The target is a 2'-5' RNA ligase family protein from Marinicaulis, possibly a single domain of it. The binder is a nanobody, and its site spans a strand near the target's C-terminus, neighbouring helices and nearby loops.

Target sequence: MTGHEGKRFNLFFALFPDQAAPDKIQALAAQLQNAHHLAGKPFVADRFHVSLQNLDRYECVPNEVVDSAGKAAAHLQQDSFDLTLDRAQSFSRGPGGCPLVLLPGDGVEALCEFHRNLGAALKREGLGRFAAFDFTPHLTLLYGDRLVEEHPVSPISWRVTEFSLVLSHVGQTRYDILGQWPLDEGAG

Starting nanobody: QVQLVESGGGLVQPGGSLRLSCAASGSTSSINQNGWYRQAPGKQRELVAHIFPLGIITYADSVKGRFTISRDNAKNTVYLQMNSLKPEDTAVYYCNEYAFERGSSSGRLYPLSYSWGQGTQVTVSS

In silico complex, binder last:
């Protein structure tokens, strides 16, 4: 075994929807749940997020990883950008069911650049093992009991002006925000 | 509006000590991310020390073991104790504060303010 047994904490960087977007996403999740007859419960609005970089699972709060991640974040220079989610689909069935997700349209190139820049910053701080993997940006709405084919949805947009280092308690709904950093004001 | 005022800078000989203070005024939150940064001539601003909202403390490698960040909540003041000072510590030192409120259901932090001080000069010279 590789030491995953007993791991209760997941550490990751994330963006949280802001402005009117969280409520719009909640309403859309309910609409899609109803339209597709899905059994899964939508997340509460404050839990919707787009993951940027996964920093693995742990038995205890990994202070050395948190320290290095915070240094990477503090020196990262990234302009603010607008992000629009405009398609829905399910990802493949996993242990919790079929994740129903929203996918980005406008802003996806800036989001992927952000992911790469954060990965490079993590590498400089000795966390390169987390930076070299595929990135499929998405926002999970719920875990359903059936697959939903990709289709358009009414667009939901917000301006991304900050990112967070998140510690989640596996199997619980609560996040602990360990740190948060603003993005630079971009061209208006 | 939160305003931050640094003090405690000055001229000191190598090996000496200084204590910087960052006093916050205005409406402040009990949930804060506080930091000290510095900028030497011709260089980019760099992190010196951070206190995260849950109390984890981070130091730049170049100052670890010599500098200590702390916070006095009763005085709304963050300190940077600088010992064993070297000429390469010469810079303008800035404090910042990212203040939050916590969401009732998720533990998510919602920004209230993001503030920088005006800076205080530290010069280490024989």
């Amino acid at each position: 075994m590789t030491g995953h047994e007993g791991k209760r904490f997941n550490l990751f960087f994330a963006l949280f929807p802001d402005q009117a977007a969280p409520d719009k996403i909640q309403a859309l999740a309910a609409q899609l749940q109803n339209a597709h007859h899905l059994a899964g419960k939508p997340f509460v609005a404050d839990r919707f997020h787009v993951s940027l970089q996964n920093l693995d699972r742990y038995e205890c709060v990994p202070n050395e990883v948190v320290d290095s991640a915070g240094k990477a974040a503090a020196h990262l220079q990234q302009d603010s950008f607008d992000l629009t989610l405009d398609r829905a689909q399910s990802f493949s069935r996993g242990p919790g069911g079929c994740p129903l997700v929203l996918l980005p349209g406008d802003g996806v190139e800036a989001l992927c650049e952000f992911h790469r820049n954060l990965g490079a910053a993590l590498k400089r701080e000795g966390l390169g093992r987390f930076a070299a993997f595929d990135f499929t940006p998405h926002l999970t709405l719920l875990y359903g009991d059936r697959l939903v084919e990709e289709h358009p949805v009414s667009p939901i947009s917000w301006r991304v002006t900050e990112f967070s280092l998140v510690l989640s308690h596996v199997g619980q709904t609560r996040y602990d925000i360990l740190g948060q950093w603003p993005l630079d004001e971009g061209a208006g | 509006q939160v305003q931050l005022v640094e003090s405690g800078g000055g001229l000191v000989q190598p090996g000496g000590s200084l204590r910087l203070s960052c006093a916050a005024s205005g409406s402040t939150s009990s949930i804060n991310q506080n930091g000290w940064y510095r900028q030497a001539p011709g260089k980019q601003r760099e992190l010196v020390a951070h206190i995260f909202p849950l109390g984890i403390i981070t130091y730049a490698d170049s100052v670890k073991g010599r500098f200590t960040i702390s916070r006095d909540n009763a005085k709304n003041t963050v300190y940077l104790q600088m010992n064993s000072l070297k000429p390469e510590d010469t810079a303008v030192y800035y404090c910042n504060e990212y203040a939050f409120e916590r969401g009732s259901s998720s533990g998510r932090l919602y920004p209230l303010s993001y503030s920088w001080g005006q800076g205080t000069q530290v010069t280490v010279s024989s």

All structures here are predicted, and every verdict on binding is computed from them rather than measured. Residues are numbered sequentially along each chain, without an antibody numbering scheme. Each step edits the running best, initially the starting nanobody, and is compared with it.

## Step 1: position 98

What does glutamate do in place of Tyr98, in the binder's CDR3? It is expected to hurt binding badly. The tyrosine lies against the target's Gln180, Trp181 and Pro182, while the variant cannot be placed with confidence. A charged side chain is probably a poor substitute for a broad ring on this partly nonpolar surface.

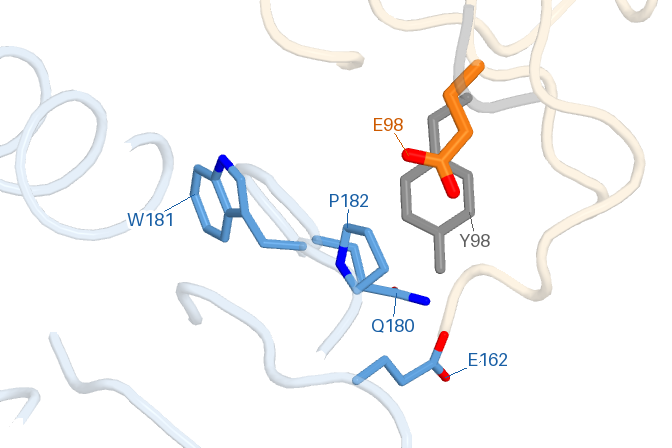
Glutamate in place of Tyr98 near Gln180, Trp181 and Pro182, with the old side chain gray, the new one orange and target residues blue. Only one of the repeated predictions is pictured each time, with dashes for its possible hydrogen bonds; only those that persist from model to model count as bonds in the text.

## Step 2: position 33

How does histidine fare in place of Gln33, in CDR1? The prediction is that it hurts greatly. Glutamine hydrogen-bonds to the backbone of the target's Gln180, and with histidine no reliable complex emerges. The stiffer ring may be unable to reproduce the amide's geometry.

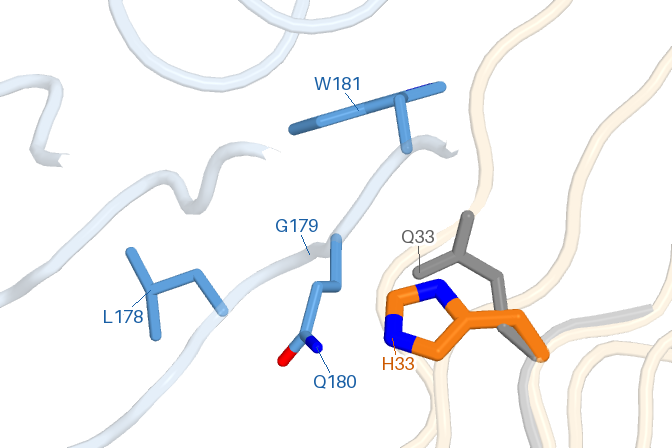
Histidine in place of Gln33, laid onto the earlier pose, near the target's Gly179, Gln180 and Trp181.

## Step 3: position 54

What about asparagine in place of Leu54, in CDR2? This is expected to hurt severely. Leucine rests against the target's Asp176, and the variant's placement is uncertain. Although that neighbour is charged, leucine's nonpolar bulk may matter more than a chance to hydrogen-bond.

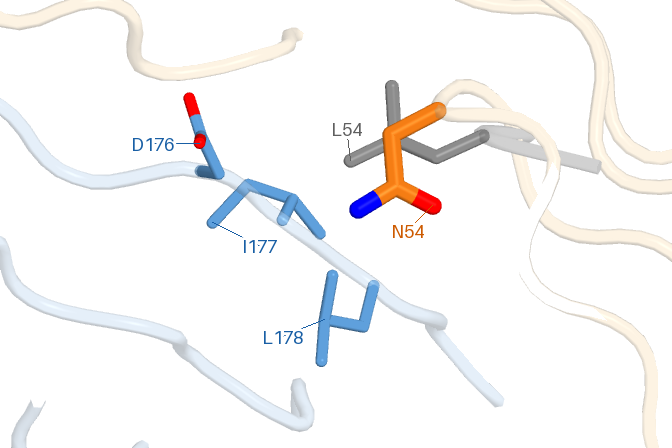
Asparagine in place of Leu54, beside the target's Asp176, Ile177 and Leu178.

## Step 4: position 108

What follows from leucine in place of Arg108, in CDR3? Expect it to hurt a great deal. Arginine touches the target's Phe16 and hydrogen-bonds to the backbone of Pro17. Leucine's side chain cannot donate such a bond, which may be why no dependable pose is found.

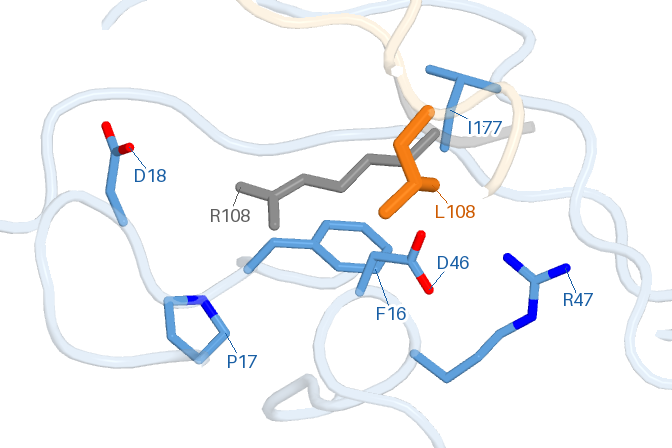
Leucine in place of Arg108, near the target's Phe16, Pro17 and Asp46.

## Step 5: position 110

How does arginine do in place of Tyr110, also in CDR3? It is predicted to hurt heavily. Tyrosine hydrogen-bonds to the target's Asp46. Arginine could in principle pair with that acid, yet the complex becomes uncertain, so opposite charge alone seems insufficient.

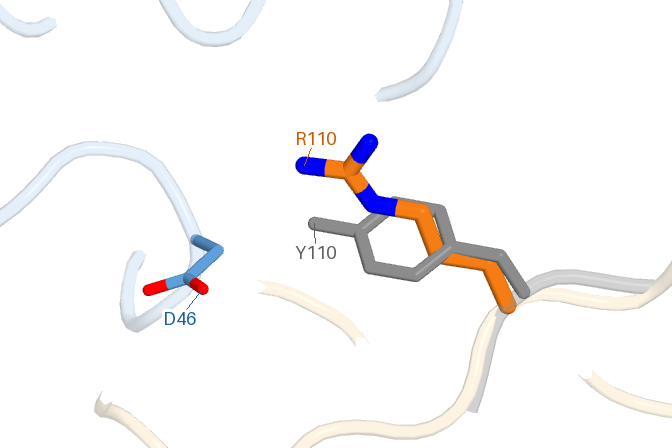
Arginine in place of Tyr110, with the target's Asp46.

## Step 6: position 108

And phenylalanine in place of Arg108? This edit is expected to hurt sharply, leaving no trustworthy pose. A ring might suit the target's Phe16, but like leucine it lacks arginine's means of bonding to the Pro17 backbone.

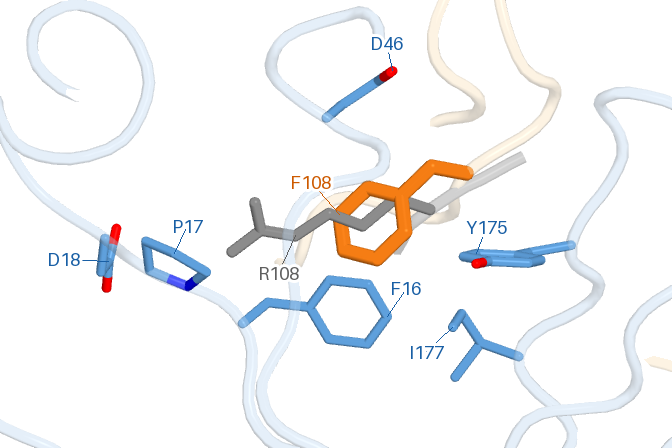
Phenylalanine in place of Arg108, near the target's Phe16, Pro17 and Ile177.

## Step 7: position 58

What happens with isoleucine in place of Thr58, in CDR2? It is expected to help, and joins the running best. Threonine hydrogen-bonds to the target's Asp67 and touches both it and Lys71. Isoleucine gives up the bond, stays against those residues and also reaches Gly70. Glycine leaves the helix surface open, and covering it with a nonpolar group plausibly outweighs an exposed hydrogen bond.

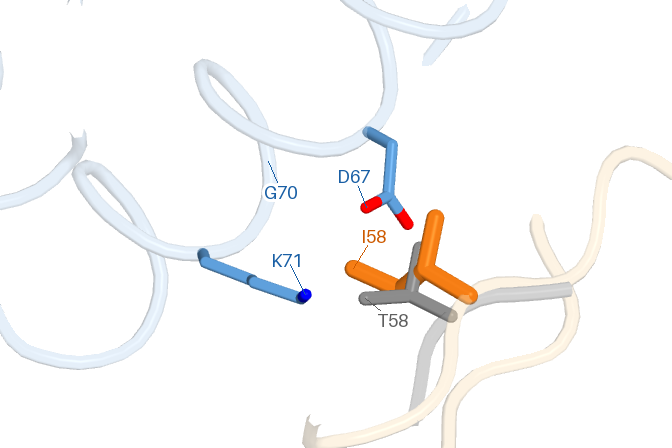
Isoleucine in place of Thr58, with the target's Asp67, Gly70 and Lys71.

## Step 8: position 107

What does methionine do in place of Gly107, in CDR3? It is predicted to help greatly, and is carried forward. Glycine only grazes the target's Tyr175 and Ile177, whereas methionine settles against Asp46, Arg47, Thr173 and Tyr175. Its long, flexible side chain appears to fill unused space.

The surrounding loop adjusts too. The binder's Ser105 and Arg108 now touch Asp46, Ser105 also bonding to it through the backbone, while Ser106 lets go of it.

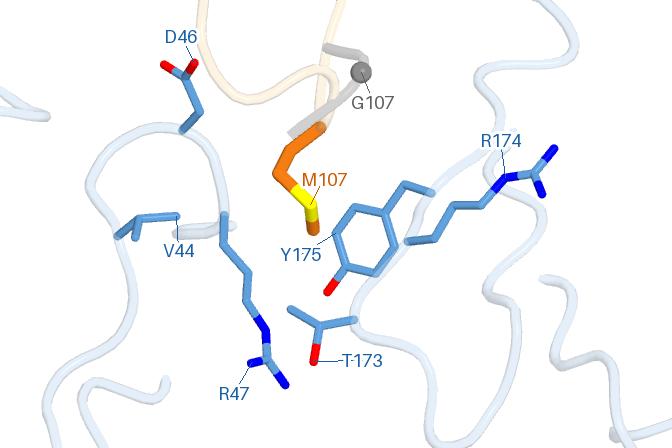
Methionine in place of Gly107, among the target's Asp46, Arg47, Thr173 and Tyr175.

## Step 9: position 52

How does leucine fare in place of Phe52, in CDR2? The edit is expected to help, so it enters the running best. Phenylalanine touches the target's Leu178, Gly179 and Trp181, and leucine keeps only Leu178. However, the binder's Pro53 now meets Gly179, and the backbone of its Leu109 hydrogen-bonds to Gln180. The smaller side chain may let both loops sit closer to the strand.

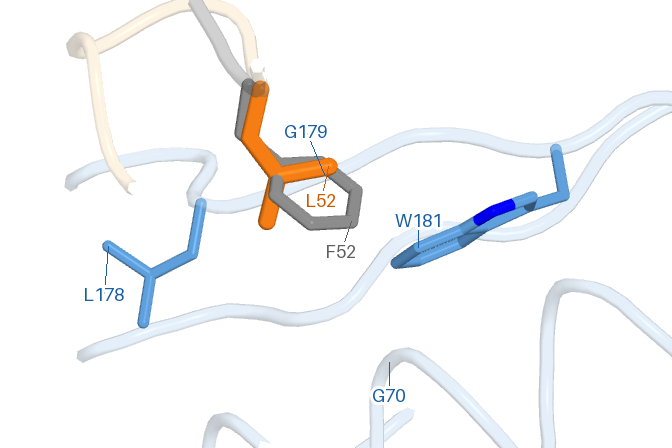
Leucine in place of Phe52, near the target's Leu178, Gly179 and Trp181.

## Step 10: position 105

What comes of glycine in place of Ser105, in CDR3? Essentially no change is expected, and the running best keeps serine. By now this position only brushes the target's Asp46, with either residue. Asp46 loses its hydrogen bond to the binder's Tyr110 but gains one to the Met107 backbone, perhaps an even trade.

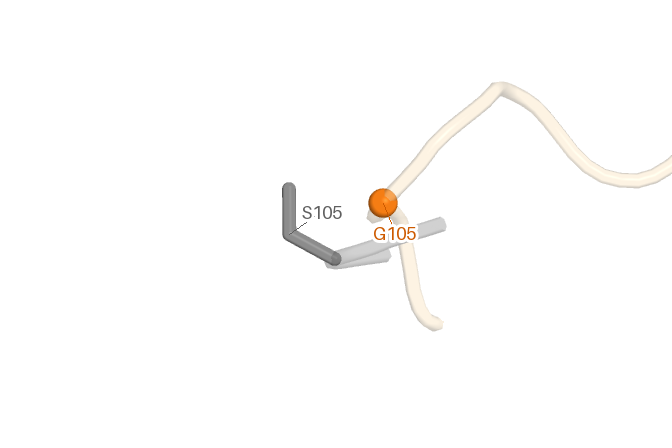
Glycine in place of Ser105, with no target residue close enough to be drawn.

## Step 11: position 108

What about glycine in place of Arg108? It is predicted to hurt badly. Arginine's contacts with the target's Phe16, Pro17 and Asp46 give way to a backbone hydrogen bond with Tyr175. The nanobody also moves: its Leu52 and Leu54 leave the strand, and new contacts from His50, Pro53 and Phe100 apparently fail to compensate. This suggests that arginine helps hold the whole binder in position.

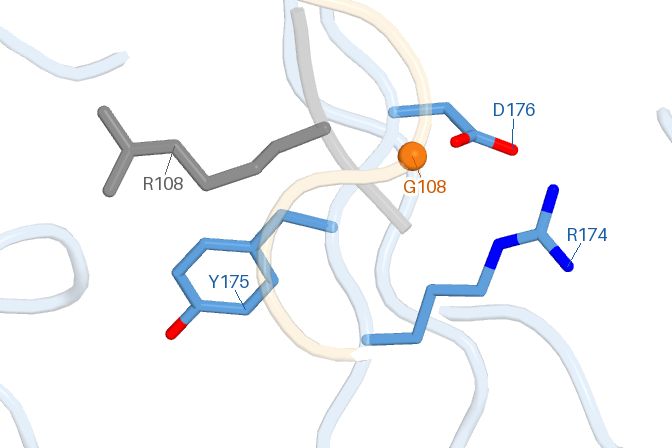
Glycine in place of Arg108, with the old binder laid onto the new pose, near the target's Arg174, Tyr175 and Asp176.

## Step 12: position 106

What does glycine do in place of Ser106, in CDR3? Predicted binding stays about level, and the edit is not kept. Serine skims the target's Asp46 and glycine skims Tyr175, so there seems to be little to lose here.

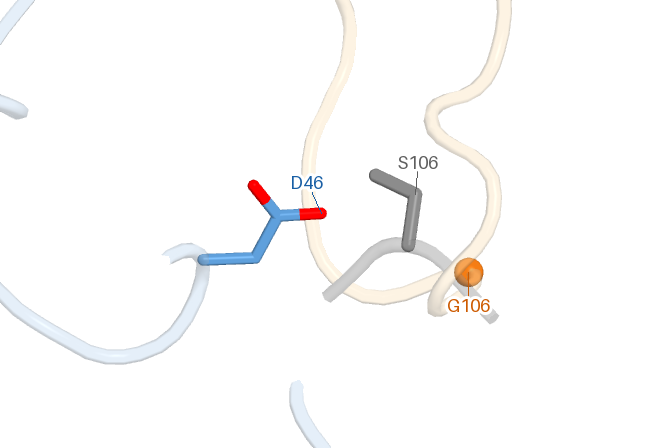
Glycine in place of Ser106, with the target's Asp46.

## Step 13: position 108

How does valine do in place of Arg108? It is expected to hurt considerably. Valine still touches the target's Phe16 and Asp46, but the hydrogen bond to Pro17 disappears, as does the one from the binder's Tyr110 to Asp46. Nonpolar contact alone does not appear to satisfy this position.

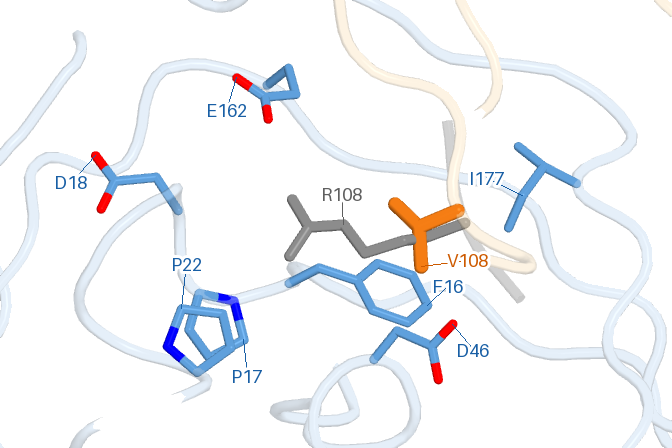
Valine in place of Arg108, near the target's Phe16, Pro17 and Asp46.

## Step 14: position 110

And isoleucine in place of Tyr110? The prediction has it hurting severely. Isoleucine cannot supply tyrosine's hydrogen bond to the target's Asp46, and the binder finds no convincing placement. That bond vanishes in step 10 without evident cost, though, so the ring itself may matter; the contacts do not settle the question.

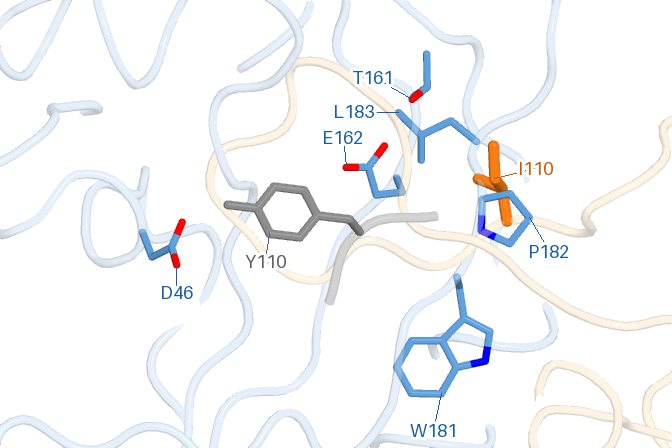
Isoleucine in place of Tyr110, laid onto the earlier pose, with the target's Asp46, Trp181 and Pro182.

## Step 15: position 108

What follows from glutamine in place of Arg108? It is expected to hurt, though less than the earlier replacements here. Glutamine stays against the target's Phe16 and Asp46, but bonds to the backbone of Asp46 instead of Pro17. The binder's Met107 loses touch with Thr173, and Tyr110 loses its bond to Asp46. A fairly long polar side chain seems to do part of arginine's job.

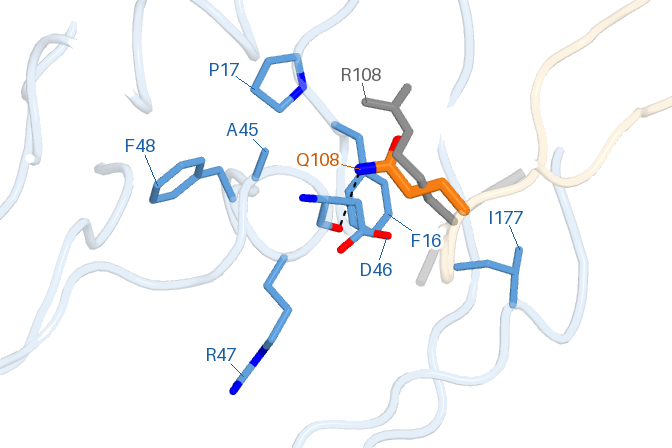
Glutamine in place of Arg108, near the target's Phe16, Pro17 and Asp46.

## Step 16: position 108

What happens with asparagine in place of Arg108? Expect this to hurt a great deal. Asparagine touches the target's Asp46 and bonds to its backbone, but reaches neither Phe16 nor Pro17. The binder's Met107 slips off Arg47 and Thr173, and Tyr110's bond is lost again. The comparison with the longer glutamine suggests that reach matters.

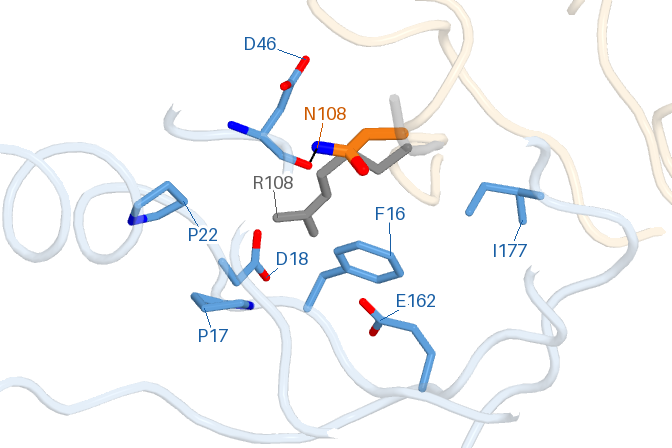
Asparagine in place of Arg108, near the target's Phe16, Pro17 and Asp46.

## Step 17: position 52

How does glutamine fare in place of Leu52? It is predicted to hurt heavily. Leucine rests against the target's Leu178, while the glutamine variant yields no reliable complex. Both leucine and phenylalanine support a pose, so this spot probably needs a nonpolar side chain.

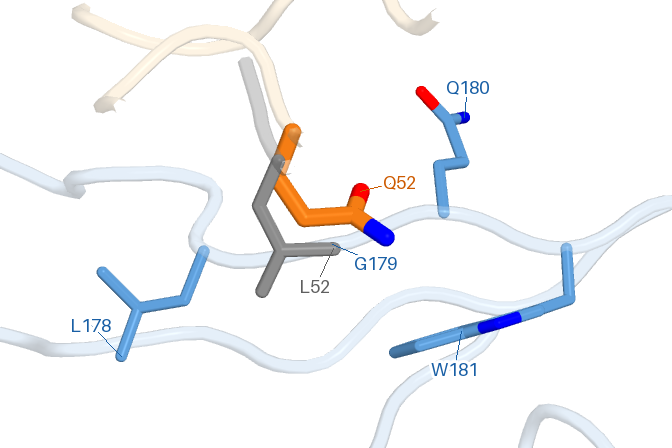
Glutamine in place of Leu52, near the target's Leu178, Gly179 and Trp181.

## What the target wants

The best design overall comes from step 9. It carries Leu52, Ile58 and Met107, and is predicted to bind far better than the starting nanobody, with a confidently modelled interface.

Final nanobody: QVQLVESGGGLVQPGGSLRLSCAASGSTSSINQNGWYRQAPGKQRELVAHILPLGIIIYADSVKGRFTISRDNAKNTVYLQMNSLKPEDTAVYYCNEYAFERGSSSMRLYPLSYSWGQGTQVTVSS

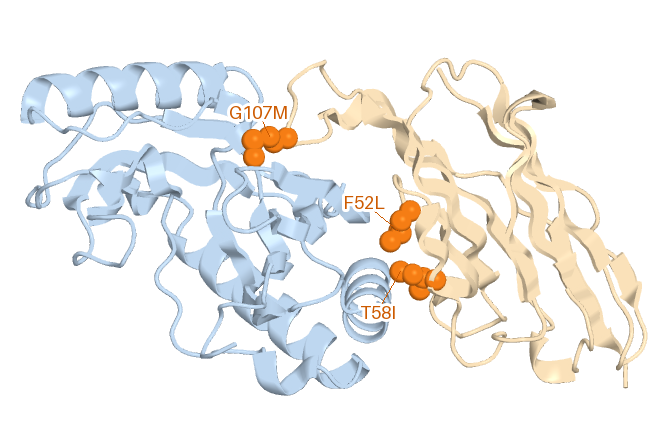
The final complex, with the target pale blue, the binder pale orange and the side chains that differ from the start as orange spheres.

Along the target's strand, the predictions favor leucines at binder positions 52 and 54, against Leu178 and Asp176. They also favor Gln33 bonding to the Gln180 backbone and Tyr98 covering Gln180, Trp181 and Pro182. On the helix around Gly70, nonpolar Ile58 is preferred to threonine. The binder's framework residues Leu47 and Asp61 meet that helix too, the latter in a salt bridge with Lys71, but neither is tested.

Around the target's Asp46, the predictions favor a long, flexible methionine at binder position 107, tyrosine at 110 and arginine at 108, which reaches the Pro17 backbone and outperforms every replacement tried. Positions 105 and 106 each tolerate glycine. The edits to avoid, on these predictions, are polar or charged replacements at 52, 54 and 98, histidine at 33, and any that remove Arg108 or Tyr110.